# Mutating a minibinder against an archaeal four helix bundle protein

The target was a four helix bundle protein from unclassified Candidatus Naiadarchaeales, possibly one domain of it: MQDYKNLEVYNEAKKLALEIYRITLNFPREEIFGIVQQLRRAALSVGANIAEGSGRKSNSDFLRFLHNSMGSLKEIEHFLVISSELNYLKQIEFMSLHNRLEKVSKMLNSFMQKVAAATNH

The starting design was a 92-residue minibinder: MRLSPAEREFVRRIFDGVYTARGGPFADVAERAIRRASGRDASPAFQDLLRRVFRSPRFQRRMRRLAGEDPSRAELRELFVDLVEEFVAALQ

The two are predicted to dock like this:
């Protein structure tokens, strides 16, 4: 029923994923099948799980997919920390990405609370 | 207590090092920037005070928020100096 493309959290997840794609273009070539691949997979998973969950018949199923999105955000955080400590990112780039990641995480948690409340009715 | 003009200029030089640096965690990047900012320009006591500020998780969260607003380099430099001054004052 609800079009996931209109969800604020989905659009912010998309922006985060696009930014991760741009920044990882500057990573060393040996990381293409290493940390670049892992970062991009996790980034795409956030939005993909929101989209798939929105197509489910029950809010309980929706929440299951949203929990998967939250897990992917934790993976992104881990890989960004590692990327920074490996010197693949400028500190300012890391800080900007981490702030956007934190914003998406707060939005997703708030949205999950809303979906959970609707489930109890 | 406010920073002297000389102290503010030293902090600006630290910012220049931080802004261009790769790596992390932030405390390590800031440490290298302090060392490169001509260690004779500020007292050892002031440098140690800055190290305490830069290790603070609260300071680092404030920095991440500033960076996330996509300011110009010049805007971020002055915001950084003001933020450092705020945290130095809080330690005294």
């Amino acid at each position: 029923m609800q079009d996931y493309k209109n969800l604020e959290v989905y659009n912010e997840a998309k922006k985060l994923a696009l930014e991760i794609y741009r920044i990882t273009l500057n990573f060393p070539r040996e990381e293409i099948f290493g940390i670049v691949q892992q970062l991009r997979r996790a980034a795409l998973s956030v939005g993909a799980n929101i989209a798939e969950g929105s197509g489910r018949k029950s809010n309980s199923d929706f929440l299951r997919f949203l929990h998967n999105s939250m897990g992917s955000l934790k993976e992104i955080e881990h890989f960004l920390v590692i990327s920074s400590e490996l010197n693949y990112l400028k500190q300012i780039e890391f800080m900007s990405l981490h702030n956007r990641l934190e914003k998406v995480s707060k939005m997703l948690n708030s949205f999950m609370q809303k979906v959970a409340a609707a489930t109890n009715h | 207590m406010r920073l002297s003009p000389a102290e503010r200029e030293f902090v600006r030089r630290i910012f220049d090092g931080v802004y261009t640096a790769r790596g992390g965690p932030f405390a390590d990047v800031a440490e290298r920037a302090i060392r490169r900012a001509s260690g004779r320009d500020a007292s050892p006591a002031f440098q140690d005070l800055l190290r305490r500020v830069f290790r603070s998780p609260r300071f680092q969260r404030r920095m991440r928020r500033l960076a996330g607003e996509d300011p110009s380099r010049a805007e971020l430099r002055e915001l950084f100096v003001d933020l450092v001054e705020e945290f130095v004052a809080a330690l005294q």

The site ran from target Ser84 through a short loop (Asn87 to Lys90) and along the following helix, which presented Gln91, Ile92, Met95 and His98. The binder met it mainly with the loop after its first helix, the start of its second helix and one face of its fourth. All structures and binding effects described here were predicted by computer, and none was measured in an experiment.

Each variant was built on and compared with the current lead, initially the starting design. Mutated positions always belong to the binder.

## 1. Val18 to Ser, Arg22 to Phe, Arg64 to Gln and Leu76 to Lys

With these four mutations, predicted affinity decreased sharply, and the starting design remained the lead. The variant could not be placed reliably on the target, so only the old contacts offered clues. Binder Arg22 had lain against the target's loop and hydrogen-bonded to the backbone of target Tyr88, which a phenylalanine side chain cannot do. Binder Arg64 had contacted target Met95 and His98, while Leu76 had rested on target Ile92, a greasy partner ill suited to lysine. Binder Val18 had only grazed the target. The blame could not be assigned to any one mutation.

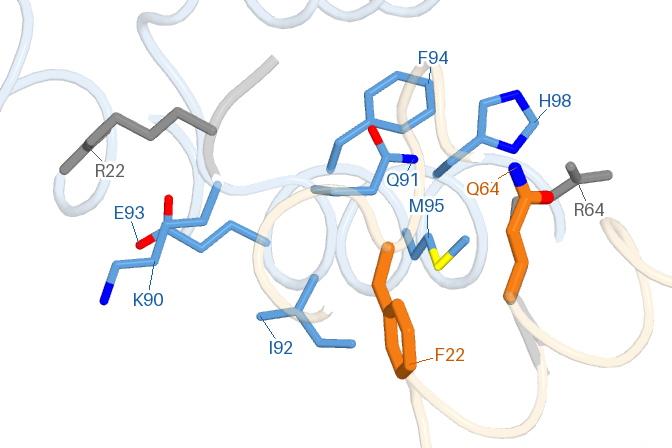
Arg22 to Phe and Arg64 to Gln are laid onto the earlier pose near target Lys90, Gln91, Met95 and His98, with old side chains gray, new ones orange and target residues blue. These views use one predicted model apiece and draw its polar contacts as dashes; some don't hold up in repeat predictions, and the text doesn't count them.

## 2. Gln60 to Tyr

This variant ranked higher and became the current lead. In the binder's fourth helix, glutamine had made no lasting contact, whereas tyrosine packed against target Met95 and hydrogen-bonded to target His98. An aromatic ring pairs well with methionine's flexible, sulfur-containing side chain, which probably helped. Binder Arg64 also reached target Asn99, although binder Ala67 and Leu76 slipped off target Ile92.

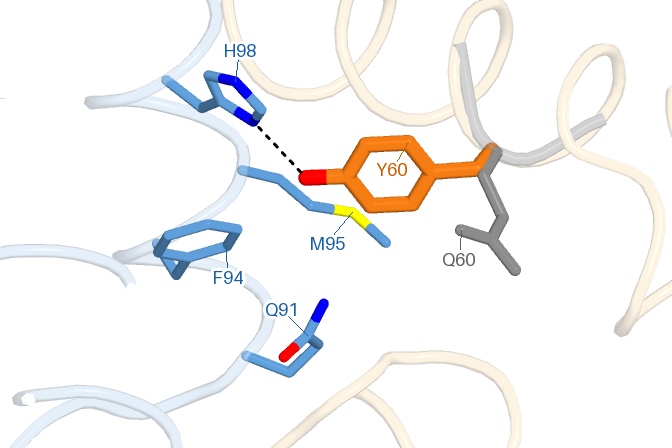
Gln60 to Tyr is shown with target Gln91, Phe94, Met95 and His98.

## 3. Gly24 to Pro and Pro25 to Ser

Shifting the proline one place along the binder's loop left predicted affinity about the same, and the mutations were not kept. Pro24 settled against target Glu85, which glycine had only brushed, while Ser25 stayed marginal. The backbones of binder Gly23 and Phe26 gained hydrogen bonds to target Gln91, but Gly23 lost its bond to target Leu89 and Phe26 stopped packing against target Gln91. These gains and losses may have cancelled.

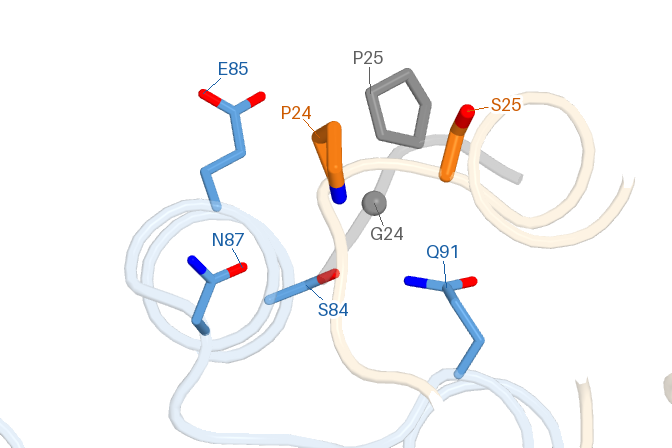
Gly24 to Pro and Pro25 to Ser appear beside target Ser84, Glu85, Asn87 and Gln91.

## 4. Pro25 to Ser and Arg65 to Glu

This pair came out behind in the prediction and was dropped. Both positions, in the loop and fourth helix respectively, only skimmed the target before and after. Elsewhere, hydrogen bonds from binder Gly23 to target Ser84 and from binder Tyr60 to target His98 disappeared. Binder Asp70 gained one to target Ser96 but sat near the like-charged target Glu19. Any harm therefore seemed indirect.

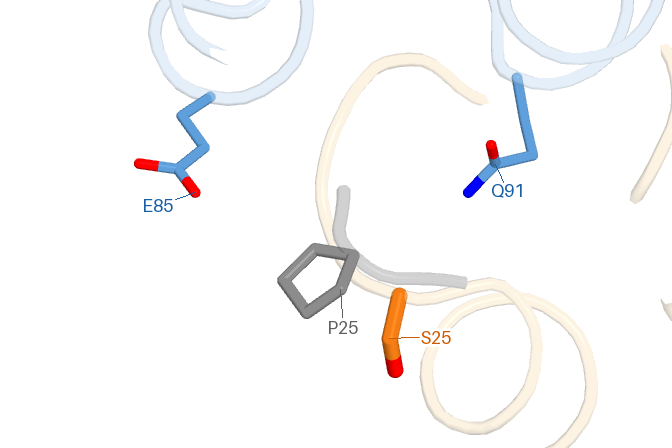
Pro25 to Ser is drawn with target Glu85 and Gln91.

## 5. Tyr60 to Glu

Predicted affinity was lower with glutamate, so tyrosine stayed. Glutamate made only glancing contact with target Gln91 and Met95, giving up both the packing on the methionine and the hydrogen bond to target His98. Like the original glutamine, it was probably too small and polar to cover this patch.

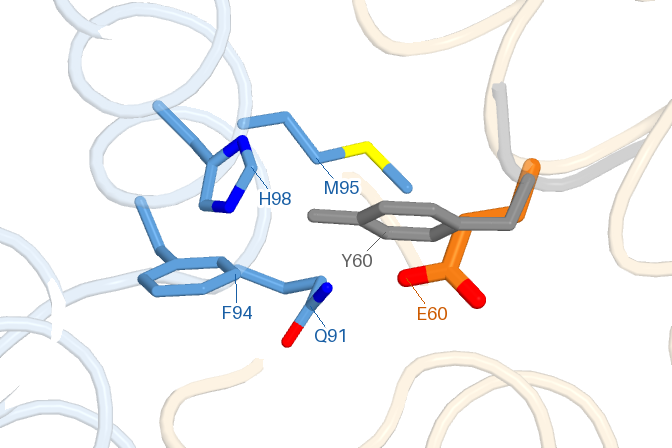
Tyr60 to Glu is seen against target Gln91, Phe94, Met95 and His98.

## 6. Arg22 to Thr

This variant was expected to be a much weaker binder and was discarded. Threonine still lay against target Asn87, Leu89 and Lys90 and even hydrogen-bonded to Asn87, but the bond to the backbone of target Tyr88 was gone. A new salt bridge between binder Arg64 and target Glu102 did not compensate. Arginine's long reach and ability to donate hydrogen bonds to backbone carbonyls may explain its value here.

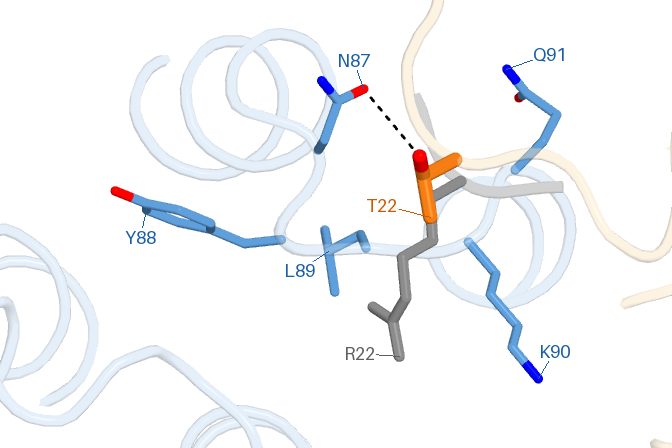
Arg22 to Thr is shown beside target residues Asn87 to Gln91.

## 7. Arg22 to Ser, Phe26 to Ile, Arg65 to Leu and Leu76 to Met

The four together ranked far lower, and the lead was unchanged. No dependable binding position emerged. Serine, like threonine, was probably too short to stand in for binder Arg22, and isoleucine removed the ring with which binder Phe26 had covered target Gln91 and Met95. Binder positions 65 and 76 had been peripheral in this lead, making them less likely causes.

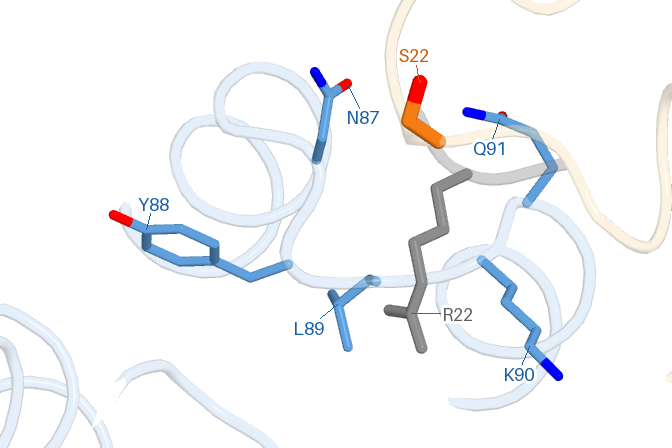
Arg22 to Ser appears with target Asn87, Tyr88, Leu89, Lys90 and Gln91.

## 8. Arg2 to Pro, Ala21 to Gly, Arg64 to Glu and Asp70 to Gln

Predicted affinity increased, and all four mutations entered the current lead. Binder Glu64 kept arginine's packing against target Met95, His98 and Asn99 and added a hydrogen bond to His98, while binder Tyr60 lost its own bond to that histidine. In the loop after the fourth helix, neutral Gln70 hydrogen-bonded to target Glu19, which an aspartate would tend to repel. Binder Ala67 also engaged target Ser96, and Leu76 returned to target Ile92.

Binder Gly21 preserved the backbone hydrogen bond to target Gln91, and position 2 stayed clear of the interface. Glu64 and Gln70 were thus plausible contributors, but neither was tested alone.

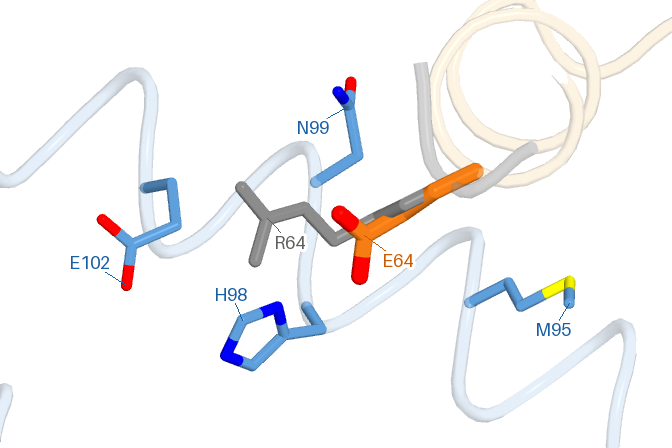
Arg64 to Glu is drawn among target Met95, His98, Asn99 and Glu102.

## 9. Met63 to Leu and Arg65 to Glu

The variant ranked about level with the current lead and was not adopted. In the binder's fourth helix, leucine packed against target Met95 just as methionine had, suggesting that either hydrophobic side chain could serve. Position 65 only brushed target Asn99, whichever charge it carried.

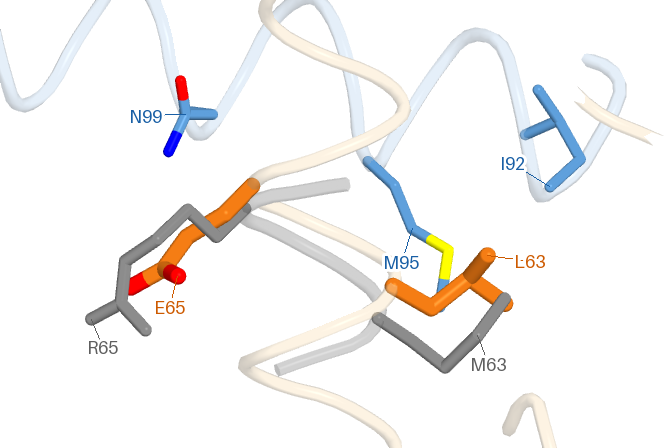
Met63 to Leu and Arg65 to Glu are shown with target Ile92, Met95 and Asn99.

## 10. Phe26 to Arg and Gly68 to Asp

These mutations lowered predicted affinity greatly and were set aside. The prediction gave no trustworthy arrangement of the complex. Arginine put a charge in the binder's second helix where a ring had rested on target Gln91 and Met95. Aspartate added bulk and charge to the fourth helix where glycine had just cleared target Ser96, Asn99 and Arg100. Either could have disrupted the fit.

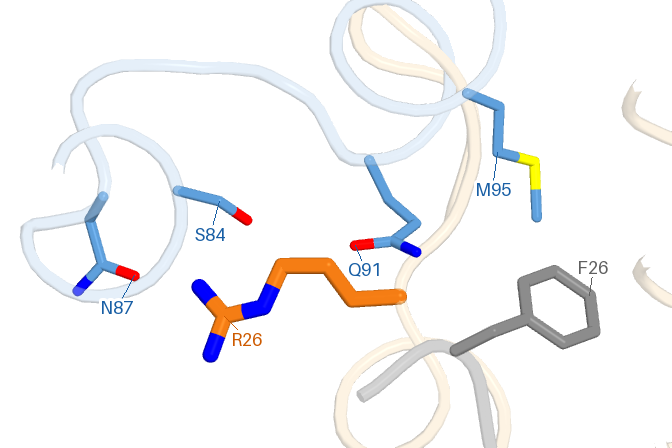
Phe26 to Arg is laid onto the earlier pose near target Ser84, Asn87, Gln91 and Met95.

## 11. Arg22 to Lys and Val29 to Pro

This pair came out far behind in the prediction, leaving the lead as it was. The variant's position on the target was uncertain. Lysine retained the charge of binder Arg22 but lacked its flat, multipronged hydrogen-bonding group. However, proline also replaced a valine that had packed against target Gln91, and it may have distorted the binder's second helix, so lysine could not be judged separately.

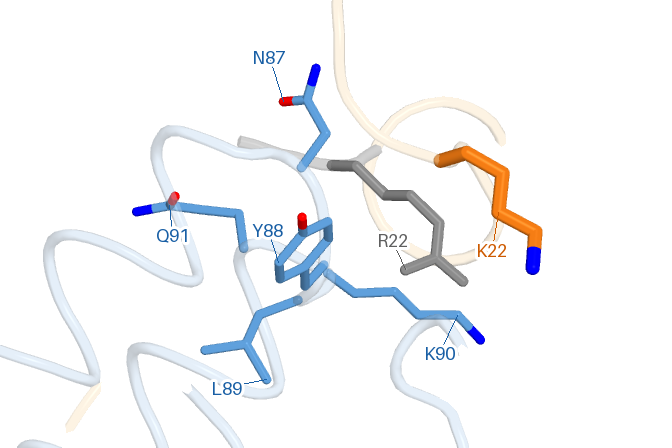
Arg22 to Lys is superimposed on the earlier pose beside target residues Asn87 to Gln91.

## 12. Pro25 to Ser

Alone, this loop mutation left predicted affinity essentially unchanged, and proline was retained. Serine just reached target Gln91, where proline had made no stable contact. Binder Arg22 gained a hydrogen bond to the backbone of target Asn87, while binder Gly23 lost its bond to target Leu89 and binder Met63 left target Met95. The side chain at position 25 appeared to matter little.

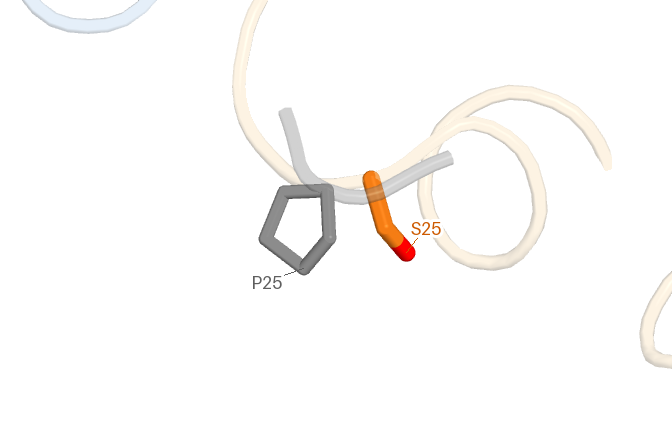
Pro25 to Ser is shown with no target residue close enough to be drawn.

## 13. Arg65 to Glu

Reversing this charge made no appreciable difference to the ranking, and the lead stood. Both side chains merely grazed target Asn99. Since this mutation and Pro25 to Ser were each neutral here, their joint setback in variant 4 may have reflected the combination or the earlier lead.

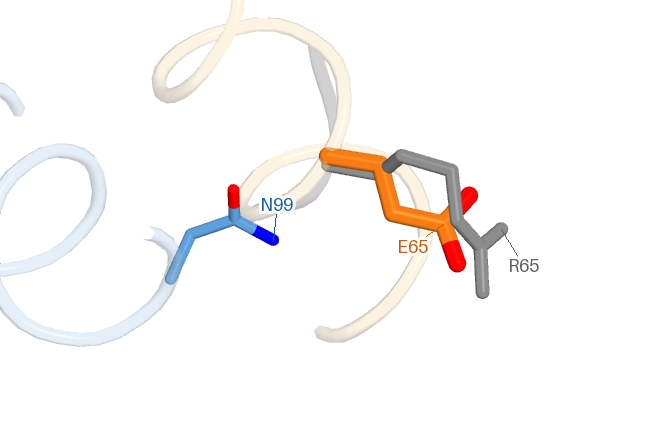
Arg65 to Glu is drawn next to target Asn99.

## 14. Tyr60 to Gln and Glu64 to Arg

Restoring these two starting residues gave a much lower predicted affinity, so Tyr60 and Glu64 stayed. Glutamine all but lost contact with target Met95. Arginine still lay against target Met95 and His98 but no longer hydrogen-bonded to the histidine or packed against target Asn99. The result supported the importance of this pair of fourth-helix positions without separating their shares.

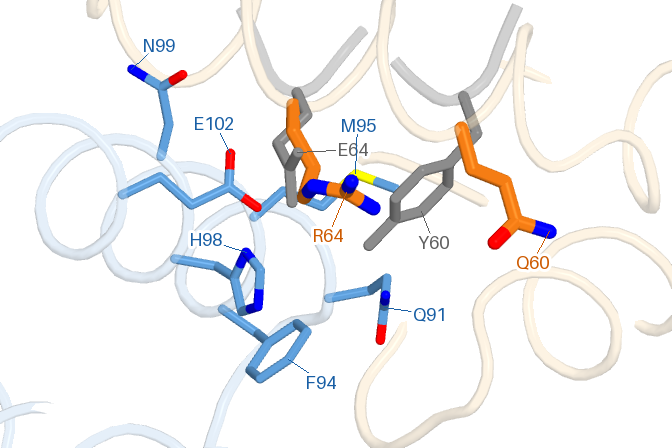
Tyr60 to Gln and Glu64 to Arg appear with target Gln91, Met95, His98, Asn99 and Glu102.

## 15. Gly24 to Pro and Arg65 to Glu

This variant was expected to be a stronger binder and became the current lead. Pro24 packed against target Ser84 and Glu85, and its ring may have stiffened the binder's loop. Binder Arg22 added a hydrogen bond to the backbone of target Asn87, and binder Gln70 reached target Arg100, although Gly23 lost its bond to target Leu89.

Glu65 remained marginal and had been neutral alone on the same lead, which pointed to Pro24. Proline had brought no gain in variant 3, however, so its benefit may have depended on keeping Pro25 or on other mutations present.

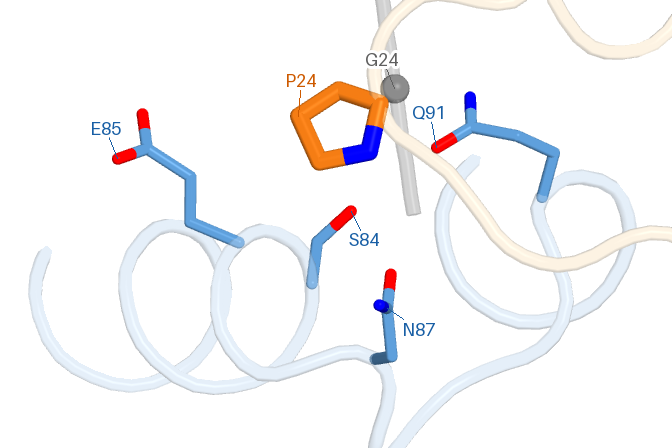
Gly24 to Pro is shown against target Ser84, Glu85, Asn87 and Gln91.

## 16. Gly23 to Ser

Predicted affinity decreased steeply, and glycine was kept. The variant found no well-defined place on the target. Binder Gly23 had sat lightly against target Ser84, Glu85, Asn87, Leu89 and Gln91. Even a small side chain may have crowded that space, or the loop may have needed backbone angles that only glycine adopts easily.

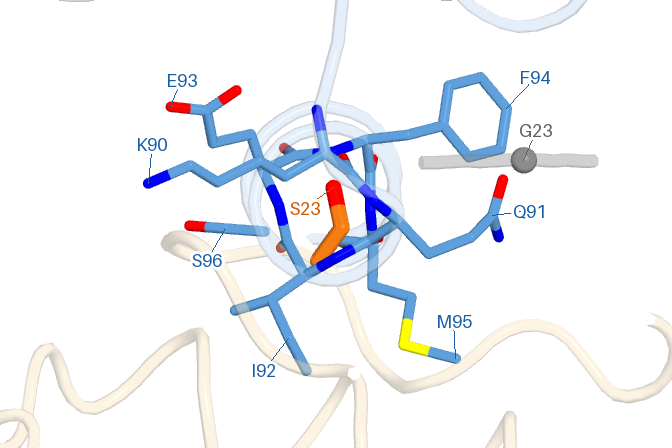
Gly23 to Ser is laid onto the earlier pose, with target residues Lys90 to Ser96 drawn.

## The resulting design

Variant 15 was the best overall, with this sequence: MPLSPAEREFVRRIFDGVYTGRGPPFADVAERAIRRASGRDASPAFQDLLRRVFRSPRFYRRMEELAGEQPSRAELRELFVDLVEEFVAALQ

It ranked far higher than the starting design, and its interface was predicted with confidence. It carried Pro2, Gly21, Pro24, Tyr60, Glu64, Glu65 and Gln70. At the rim, binder Arg61 and Glu69 formed salt bridges with target Glu102 and Lys103, respectively, although like charges remained close between binder Arg61 and target Lys106 and between binder Glu64 and target Glu102.

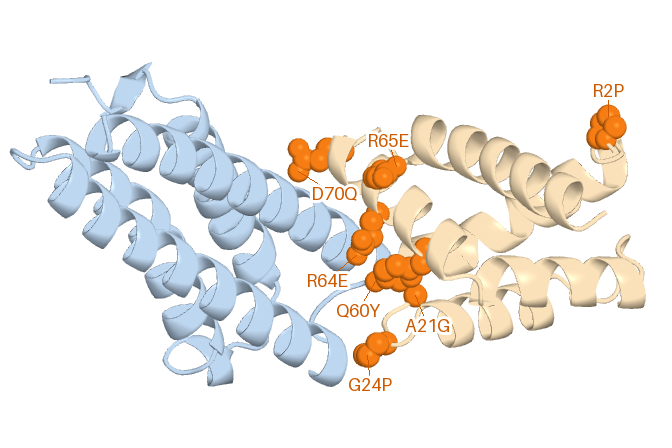
The whole final complex is shown with the target pale blue, the binder pale orange and the side chains that differ from the start as orange spheres.

## What this target wants from a binder

Around the target's loop, the predictions favored a small binder residue at 21 with its backbone bonded to target Gln91, arginine at 22 reaching the backbone of target Asn87 and Tyr88, and glycine at 23. Proline at 24, against target Ser84 and Glu85, was favored in the later lead.

Along the target's helix, they favored surrounding Met95 with aromatic binder residues at 26 and 60, methionine or leucine at 63, and alanine at 67, while binder Tyr19 and Leu76 covered target Ile92. Binder Glu64 facing target His98 and Gln70 facing target Glu19 supplied hydrogen bonds, though their separate benefits were unproven. Binder positions 25 and 65 tolerated the substitutions tried singly.

The clearest things to avoid, according to the predictions, were replacing binder Arg22, adding a side chain at 23, and trading the ring at 60 for a smaller polar residue. Replacing binder Phe26, putting aspartate at 68 or placing proline at 29 also looked risky, but each was tried only alongside other mutations.